# Designing a minibinder for a mycobacterial SHOCT protein

The target is a SHOCT domain-containing protein from Mycobacterium decipiens, and the sequence used may cover only part of it. The site is mostly strands and loops, mixing hydrophobic side chains with polar and charged ones.

Target sequence: MLRPDERVIAATQTRRVQGRNNDWGVLIVSDQRLLFVHARGFTTATEQILLTNISGLVQRTTWGQGTIEVTGAGGITTDFHQIKPTRVAPIIAAIQSDLARLSAATTLHAPPSQADEIRKLADLRDSGILTEEEFSAKKRQILGL

Starting 63-residue minibinder: ELRFDPDTLQELLEDLNDSDDPDGWSRSKRQRLFPAIAAIARTLNGATIDFDLEGGRFIVRRA

Folding the sequences together gives this model.
């Protein structure tokens, strides 16, 4: 999917810890996803965490430095350490805003109601595609009768 | 392609450039990260991010 108007909401430098991997870079929160941009050796990498995969988000301060822990698919956690304390709240707020926006969008794309499905069936009957018996049988299936 | 609003970009670059910040980045780390940041970041008005080798700092350059 193309993302021509993806906008950055917040960004911070951080040290990411994921299992045995420890990388410094920039955590970026866009209006669509989380990205971590880092350098390792002579290469650079961009990794993403899809918002739909986030099941947990925890913030804490240790030794005067901020930490954000993201729990994703399969319970896998990724820790973002050494965040400047003043940057923690903006990052958390940006992630929470994205999660709230995603939840609202999911509601707008909810499956059609039973009434909507029956209306579609009635339209098919009226156009001659379904007989009255076929319509009635499918209507009973949708209603659980 | 990511689009930064100018205030967000300025905050990030100030943090990255702040050599006196205890959580700041060394000059070497900034220089190594520059290609990745430059490759993915644009401002809303088309300016670009560059790296001043003499100063060891990120800068914004207008096209």
């Amino acid at each position: 999917m193309l993302r021509p108007d993806e906008r950055v909401i917040a960004a911070t430098q951080t040290r990411r810890v994921q299992g045995r991997n420890n990388d410094w870079g920039v955590l970026i929160v866009s209006d669509q996803r989380l990205l971590f941009v880092h350098a390792r050796g002579f290469t650079t990498a961009t990794e993403q965490i899809l918002l739909t995969n986030i099941s947990g988000l925890v913030q804490r301060t240790t030794w005067g430095q901020g930490t954000i822990e993201v729990t994703g698919a399969g319970g896998i956690t990724t820790d973002f350490h050494q965040i400047k304390p003043t940057r923690v709240a903006p990052i958390i707020a940006a992630i929470q805003s994205d999660l709230a926006r995603l939840s609202a969008a999911t509601t707008l794309h909810a499956p059609p109601s039973q009434a909507d499905e029956i209306r579609k069936l009635a339209d098919l009957r009226d156009s001659g595609i379904l007989t009255e018996e076929e319509f009635s049988a499918k209507k009973r299936q949708i209603l659980g009768l | 392609e990511l689009r930064f609003d100018p205030d967000t970009l300025q905050e990030l670059l100030e943090d990255l450039n702040d050599s006196d910040d205890p959580d700041g980045w060394s000059r070497s780390k900034r220089q190594r990260l520059f290609p990745a940041i430059a490759a993915i970041a644009r401002t809303l008005n088309g300016a670009t991010i560059d790296f001043d080798l003499e100063g060891g700092r990120f800068i914004v350059r207008r096209a």

Every structure and outcome here comes from a prediction model, and none from a binding experiment. Each mutant is built on the running best and compared with it. Residues belong to the binder unless marked as the target's.

## The first helix and the N-terminal loop

Leu12Phe + Ala36Met is predicted to be damaging. Leu12, in the first helix, rests on target Ala11, Thr12 and Val26, while Ala36, in the second, meets target Thr44. The mutant cannot be placed reliably, perhaps because one or both larger side chains crowd the interface.

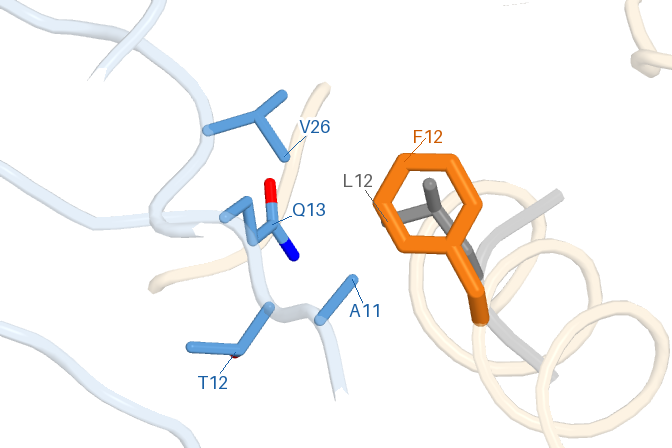
Leu12Phe beside target Ala11, Thr12, Gln13 and Val26, with the old side chain gray, the new one orange and target residues blue. These views use one predicted model apiece and draw its polar contacts as dashes; only those that persist from model to model count as bonds in the text.

Glu1Ser + Asp5Pro + Glu11Met is predicted to be advantageous and becomes the running best. Ser1, like the glutamate before it, hardly reaches the target. Pro5 and Met11 turn glancing contacts into packing against target Val8 and Arg87, respectively, although Trp25 loses its hydrogen bond to target Gln13. The added nonpolar contact may explain the gain, but no substitution can be credited alone.

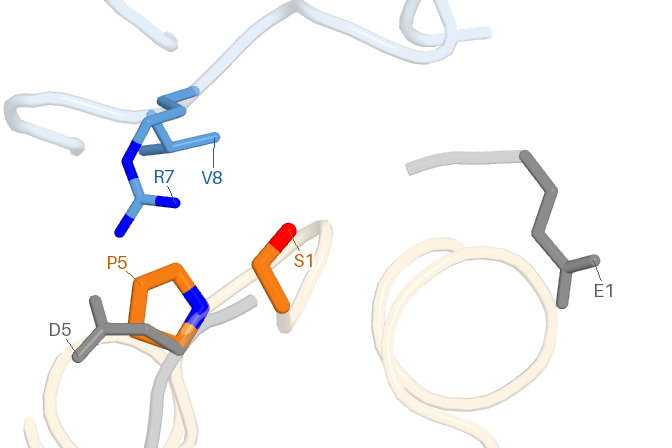
Glu1Ser and Asp5Pro near target Arg7 and Val8, with the old binder laid onto the new pose.

Leu16Ile also proves advantageous in the prediction and is carried forward. Leu16 has no consistent target contact in the running best, whereas isoleucine leans on target Gln13, and Ile40 gains target Ile28. Branching closer to the backbone may fit this spot better.

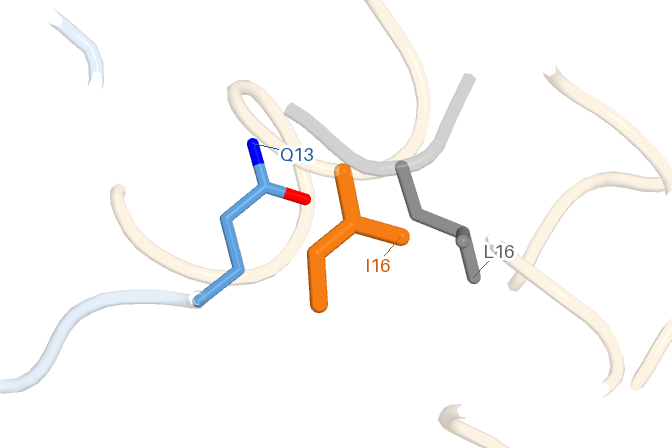
Leu16Ile next to target Gln13.

## The second helix and the target's strands

For Lys29Asp, the prediction is severely damaging. Lys29 lies against target Trp24 and hydrogen-bonds to target Gln13, and the mutant has no dependable pose. In this setting, the short, acidic aspartate probably cannot replace lysine's reach.

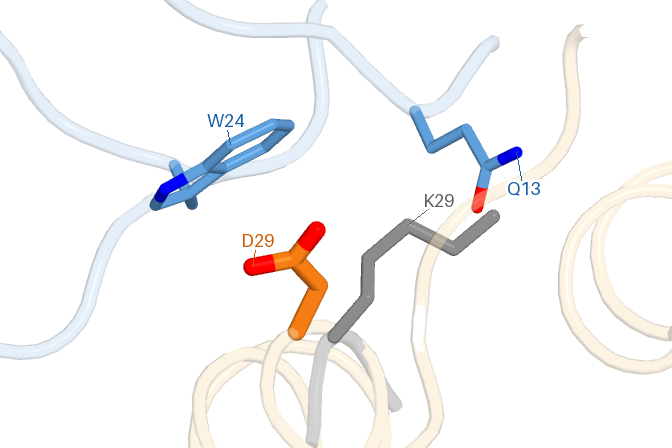
Lys29Asp with target Gln13 and Trp24.

Asp23Gln + Leu33Tyr + Thr43Lys is likewise predicted to be very damaging. Of the original residues, only Leu33 holds steady contacts, with target Trp24 and Gly25. No reliable complex emerges, so the contacts cannot identify the cause.

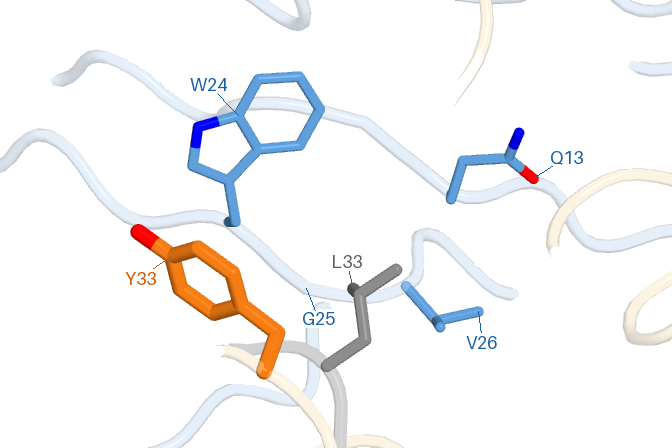
Leu33Tyr among target Gln13, Trp24, Gly25 and Val26.

Asp23Gln + Pro35Arg + Thr43Lys is predicted to be tolerated, leaving the running best unchanged. Positions 23 and 43 still lack steady contacts. Arg35 keeps proline's contact with target Ala39 and adds hydrogen bonds to the backbone of target Gly41, Phe42 and Thr43. Losing the bond from Lys29 to target Gln13 may offset that gain.

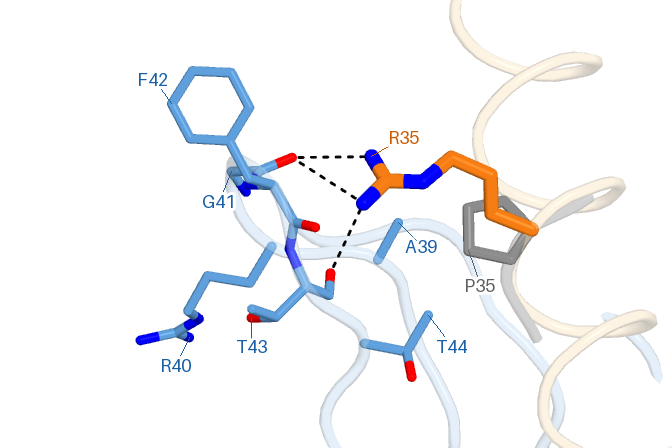
Pro35Arg beside the target stretch from Ala39 to Thr44.

Pro35Arg + Ile40Val comes out as damaging in the model. Arg35 again reaches the backbone of target Gly41. The smaller Val40 keeps target Ile28 but trades target Val26 for Val37, and the N-terminal loop loses its backbone bonds to target Glu6, which may outweigh the arginine's contribution.

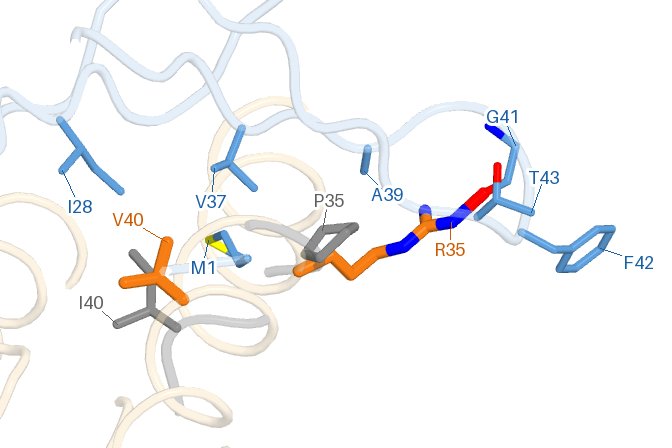
Pro35Arg and Ile40Val with target Ile28, Val37, Ala39 and Gly41.

Arg32Leu + Leu33Tyr is predicted to be highly damaging. Both original residues lie against target Trp24, and the mutant finds no convincing pose. Reshaping these neighbors together may disrupt the fit around that ring.

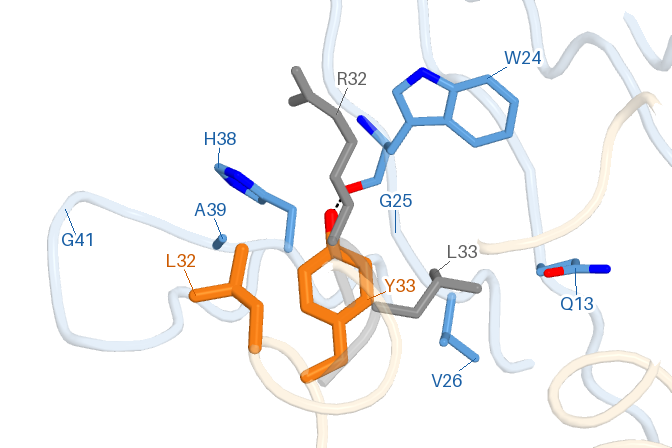
Arg32Leu and Leu33Tyr near target Gln13, Trp24, Gly25 and Ala39.

## The basic patch and the strand edge

The model finds Leu2Tyr + Asp15Ala strongly damaging. Leu2 sits against target Glu6 and Val8, but tyrosine finds no lasting partner. Asp15 forms salt bridges with target Lys84 and Arg87, whereas uncharged alanine only meets target Ala11. The binder shifts and the N-terminal backbone bonds disappear, suggesting that at least one of these positions acts as an anchor.

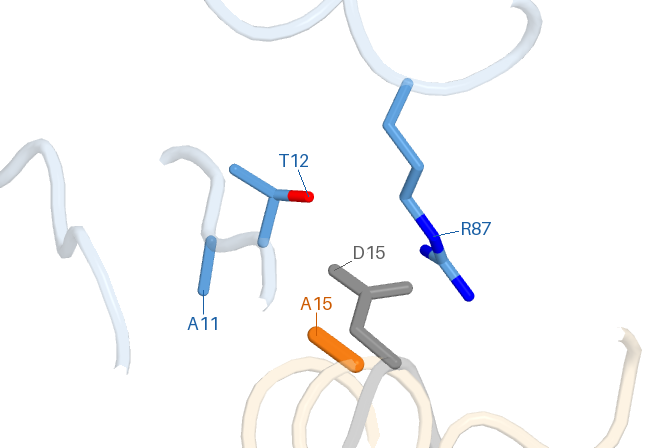
Asp15Ala with target Ala11, Thr12 and Arg87, with the old binder laid onto the new pose.

Leu33Tyr + Pro35Arg + Ile40Val is predicted to be damaging. Tyr33 moves off target Trp24 to cover target Gln13, Gly25 and Val26, and Arg35 bonds to the backbone of target Gly41. Val40 gives up target Val26 and Ile28 for Val37, while Leu2 loses its packing. As with the earlier valine mutant, a shorter side chain at 40 may leave the hydrophobic patch underfilled.

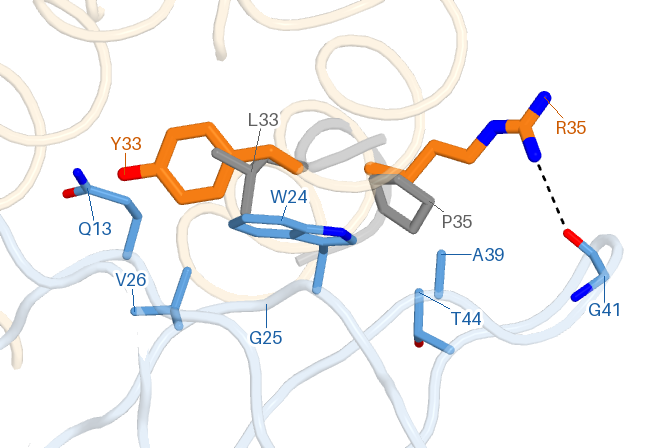
Leu33Tyr and Pro35Arg with target Gln13, Gly25, Val26, Ala39 and Gly41.

Leu2Phe + Ile37Ala + Arg42Leu is expected to be severely damaging. Leu2 contacts target Glu6 and Val8, while Ile37 and Arg42, in the second helix, only graze the target. The mutant has no trustworthy pose. A ring may fit poorly at position 2, or shrinking Ile37 may loosen the binder's own fold.

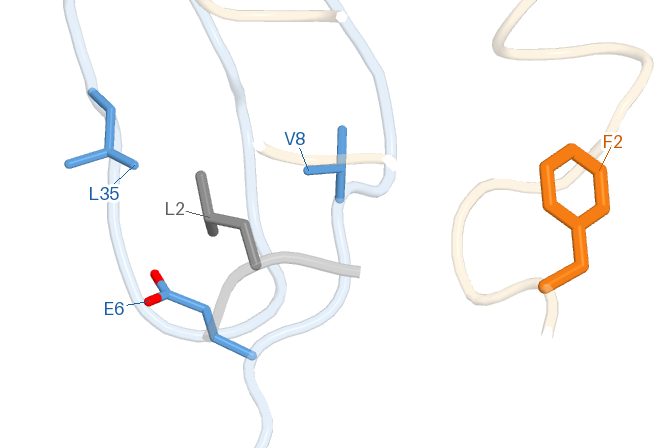
Leu2Phe near target Glu6, Val8 and Leu35, with the mutant laid onto the earlier design's pose.

## Around target Gln13 and Trp24

Asp23Gln + Leu33Tyr + Pro35Arg is predicted to be strongly advantageous and becomes the running best. Tyr33 keeps leucine's contacts, extends to target Gln13 and Thr14, and hydrogen-bonds to the latter's backbone. Arg35 bonds to the backbone of target Gly41 and Thr43, while Gln23 just brushes target Gln65 and Gln82. The binder shifts, with Arg3 gaining contacts as Leu2 loses them. Each substitution has appeared in losing mutants, so the benefit seems to depend on the combination.

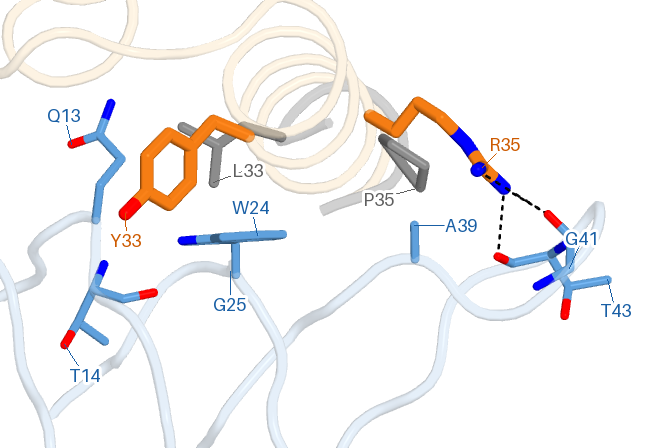
Leu33Tyr and Pro35Arg with target Gln13, Thr14, Trp24, Gly41 and Thr43.

Lys29Asp + Arg32Leu + Thr43Lys is very damaging by prediction. Asp29 hydrogen-bonds to target Trp24 but loses lysine's bond to target Gln82. Leu32 leaves target Trp24 for Ala39, and Lys43 abandons threonine's contact with target Met1. Arg3 also loses contacts, so the harm may be spread across the interface.

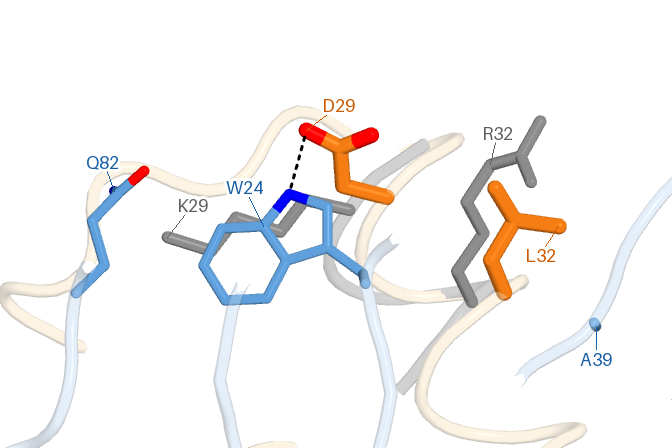
Lys29Asp and Arg32Leu with target Trp24, Ala39 and Gln82.

Ser19Ile + Lys29Asp is predicted to be advantageous, and both substitutions are kept. In the loop after the first helix, Ile19 reaches target Gln13, where serine had no steady contact. Asp29 stays on target Trp24 without bonding to target Gln82. Trp25 takes over that bond and settles against target Thr14 and Trp24. This rearrangement and the new isoleucine may compensate for an aspartate that was costly earlier.

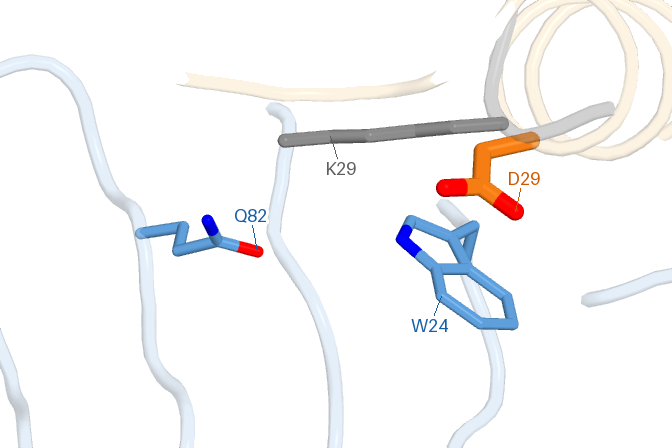
Lys29Asp beside target Trp24 and Gln82.

Phe4Val + Arg32Leu + Thr43Lys registers as damaging in the model. Phe4 spans target Val8, Ala11 and Ile28, but valine reaches only the first. Leu32 stays on target Trp24 yet cannot reproduce arginine's salt bridge to target Asp23 or its bond to the backbone of target Ala39. Lys43 swaps target Met1 for a hydrogen bond to target Thr44, apparently too little compensation.

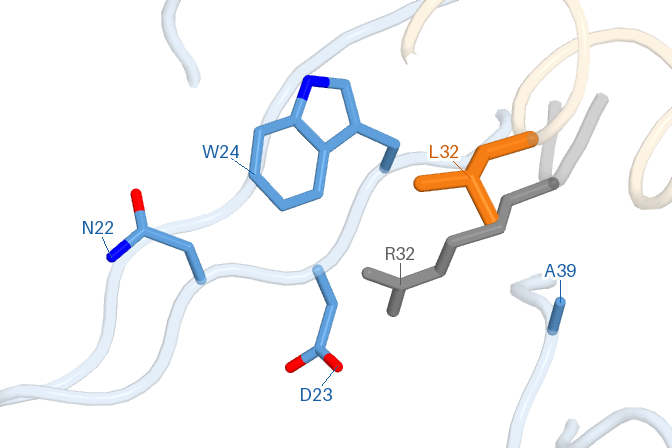
Arg32Leu among target Asn22, Asp23, Trp24 and Ala39.

Arg32Met + Ala36Thr + Ala39Ser is predicted to be heavily damaging. Met32 likewise keeps target Trp24 and loses arginine's polar contacts. Thr36 moves from target Val37 and His38 to Gly25, and Ser39 retains only a light touch on target Thr44. The binder shifts, perhaps because larger, polar replacements for alanine disturb the helix's close approach.

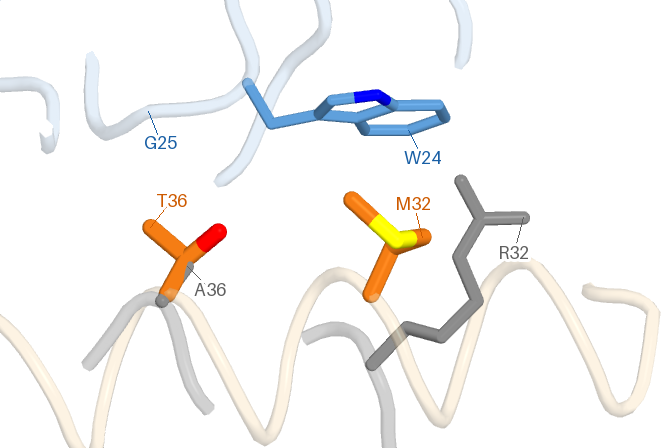
Arg32Met and Ala36Thr near target Trp24 and Gly25, with the old binder laid onto the new pose.

## The loops and the start of the first helix

Arg3Val + Trp25Tyr + Arg35Tyr has a strongly damaging predicted effect. Val3 pairs its backbone with target Glu6 and Val8 but loses arginine's packing on target Leu2. Tyr25 leaves target Thr14, Arg15 and Trp24 for Gln13, Gln82 and Lys84, and Tyr35 loses the bond to target Gly41. The pose changes and the salt bridges from Asp15 to target Lys84 and Arg32 to target Asp23 break, which may add to the cost.

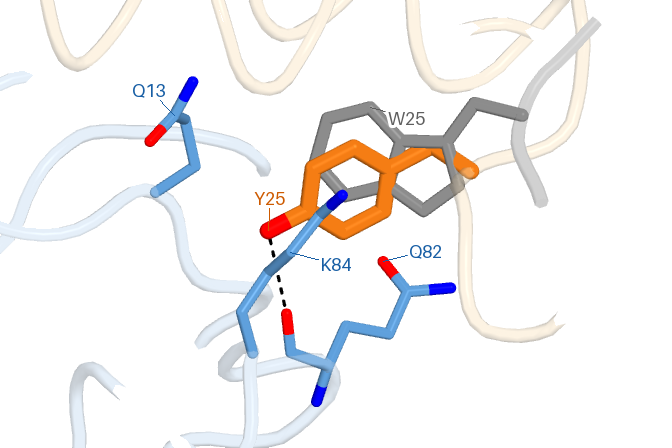
Trp25Tyr with target Gln13, Gln82 and Lys84, with the old binder laid onto the new pose.

Thr8Met is predicted to be very damaging. Threonine scarcely meets target Ala11, whereas methionine presses against target Val8, Ala10 and Ala11. Elsewhere, Trp25 loses target Thr14 and Trp24. The extra bulk may disturb the distant loop, a reminder that more local contact need not improve the whole interface.

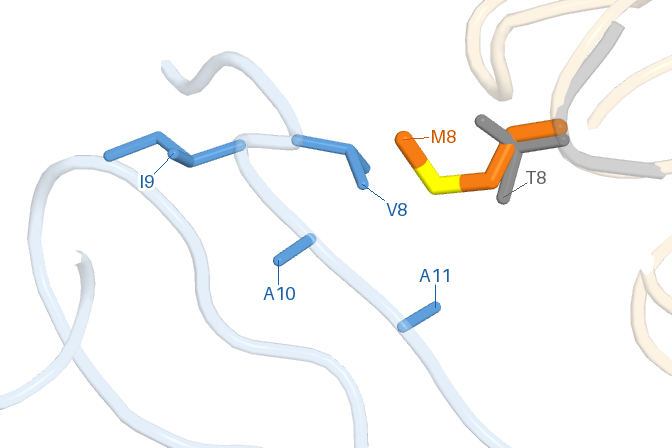
Thr8Met along target Val8, Ile9, Ala10 and Ala11.

## What the target wants

The overall best is the Ser19Ile + Lys29Asp mutant, which also inherits Glu1Ser, Asp5Pro, Glu11Met, Leu16Ile, Asp23Gln, Leu33Tyr and Pro35Arg. It is predicted to be far better than the start, with a confidently modelled interface.

Final sequence: SLRFPPDTLQMLLEDINDIDDPQGWSRSDRQRYFRAIAAIARTLNGATIDFDLEGGRFIVRRA

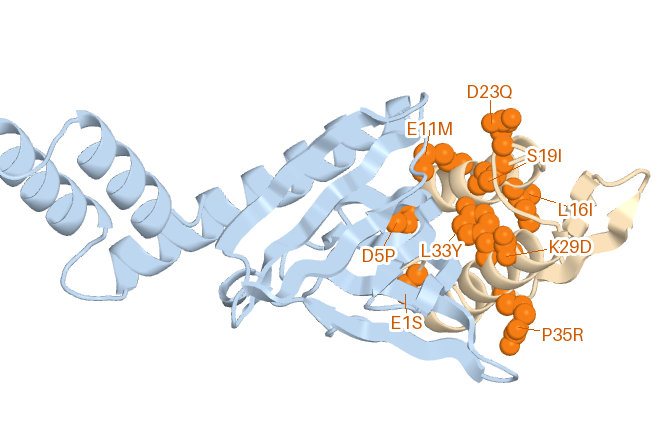
The final complex, with the target pale blue, the binder pale orange and side chains that differ from the start as orange spheres.

The predictions favor well-fitted hydrophobic side chains at Phe4, Pro5, Leu12 and Ile40, covering target Val8, Ala11, Val26 and Ile28. They favor isoleucine at 16 and 19, and the aromatic Trp25 and Tyr33 around target Gln13 and Trp24.

The favored polar anchors are an acid at 15 for target Lys84 and Arg87, arginine at 32 for target Asp23, and arginines at 3 and 35 that reach the target's backbone. Most of this evidence comes from combined substitutions, and Tyr33 and Asp29 succeed only in particular company.

The clearest predicted liability is methionine at 8. The predictions also discourage rings at 2, bulk at 12, shortening 4 or 40, removing the charge at 15 or 32, and enlarging the alanines at 36 and 39.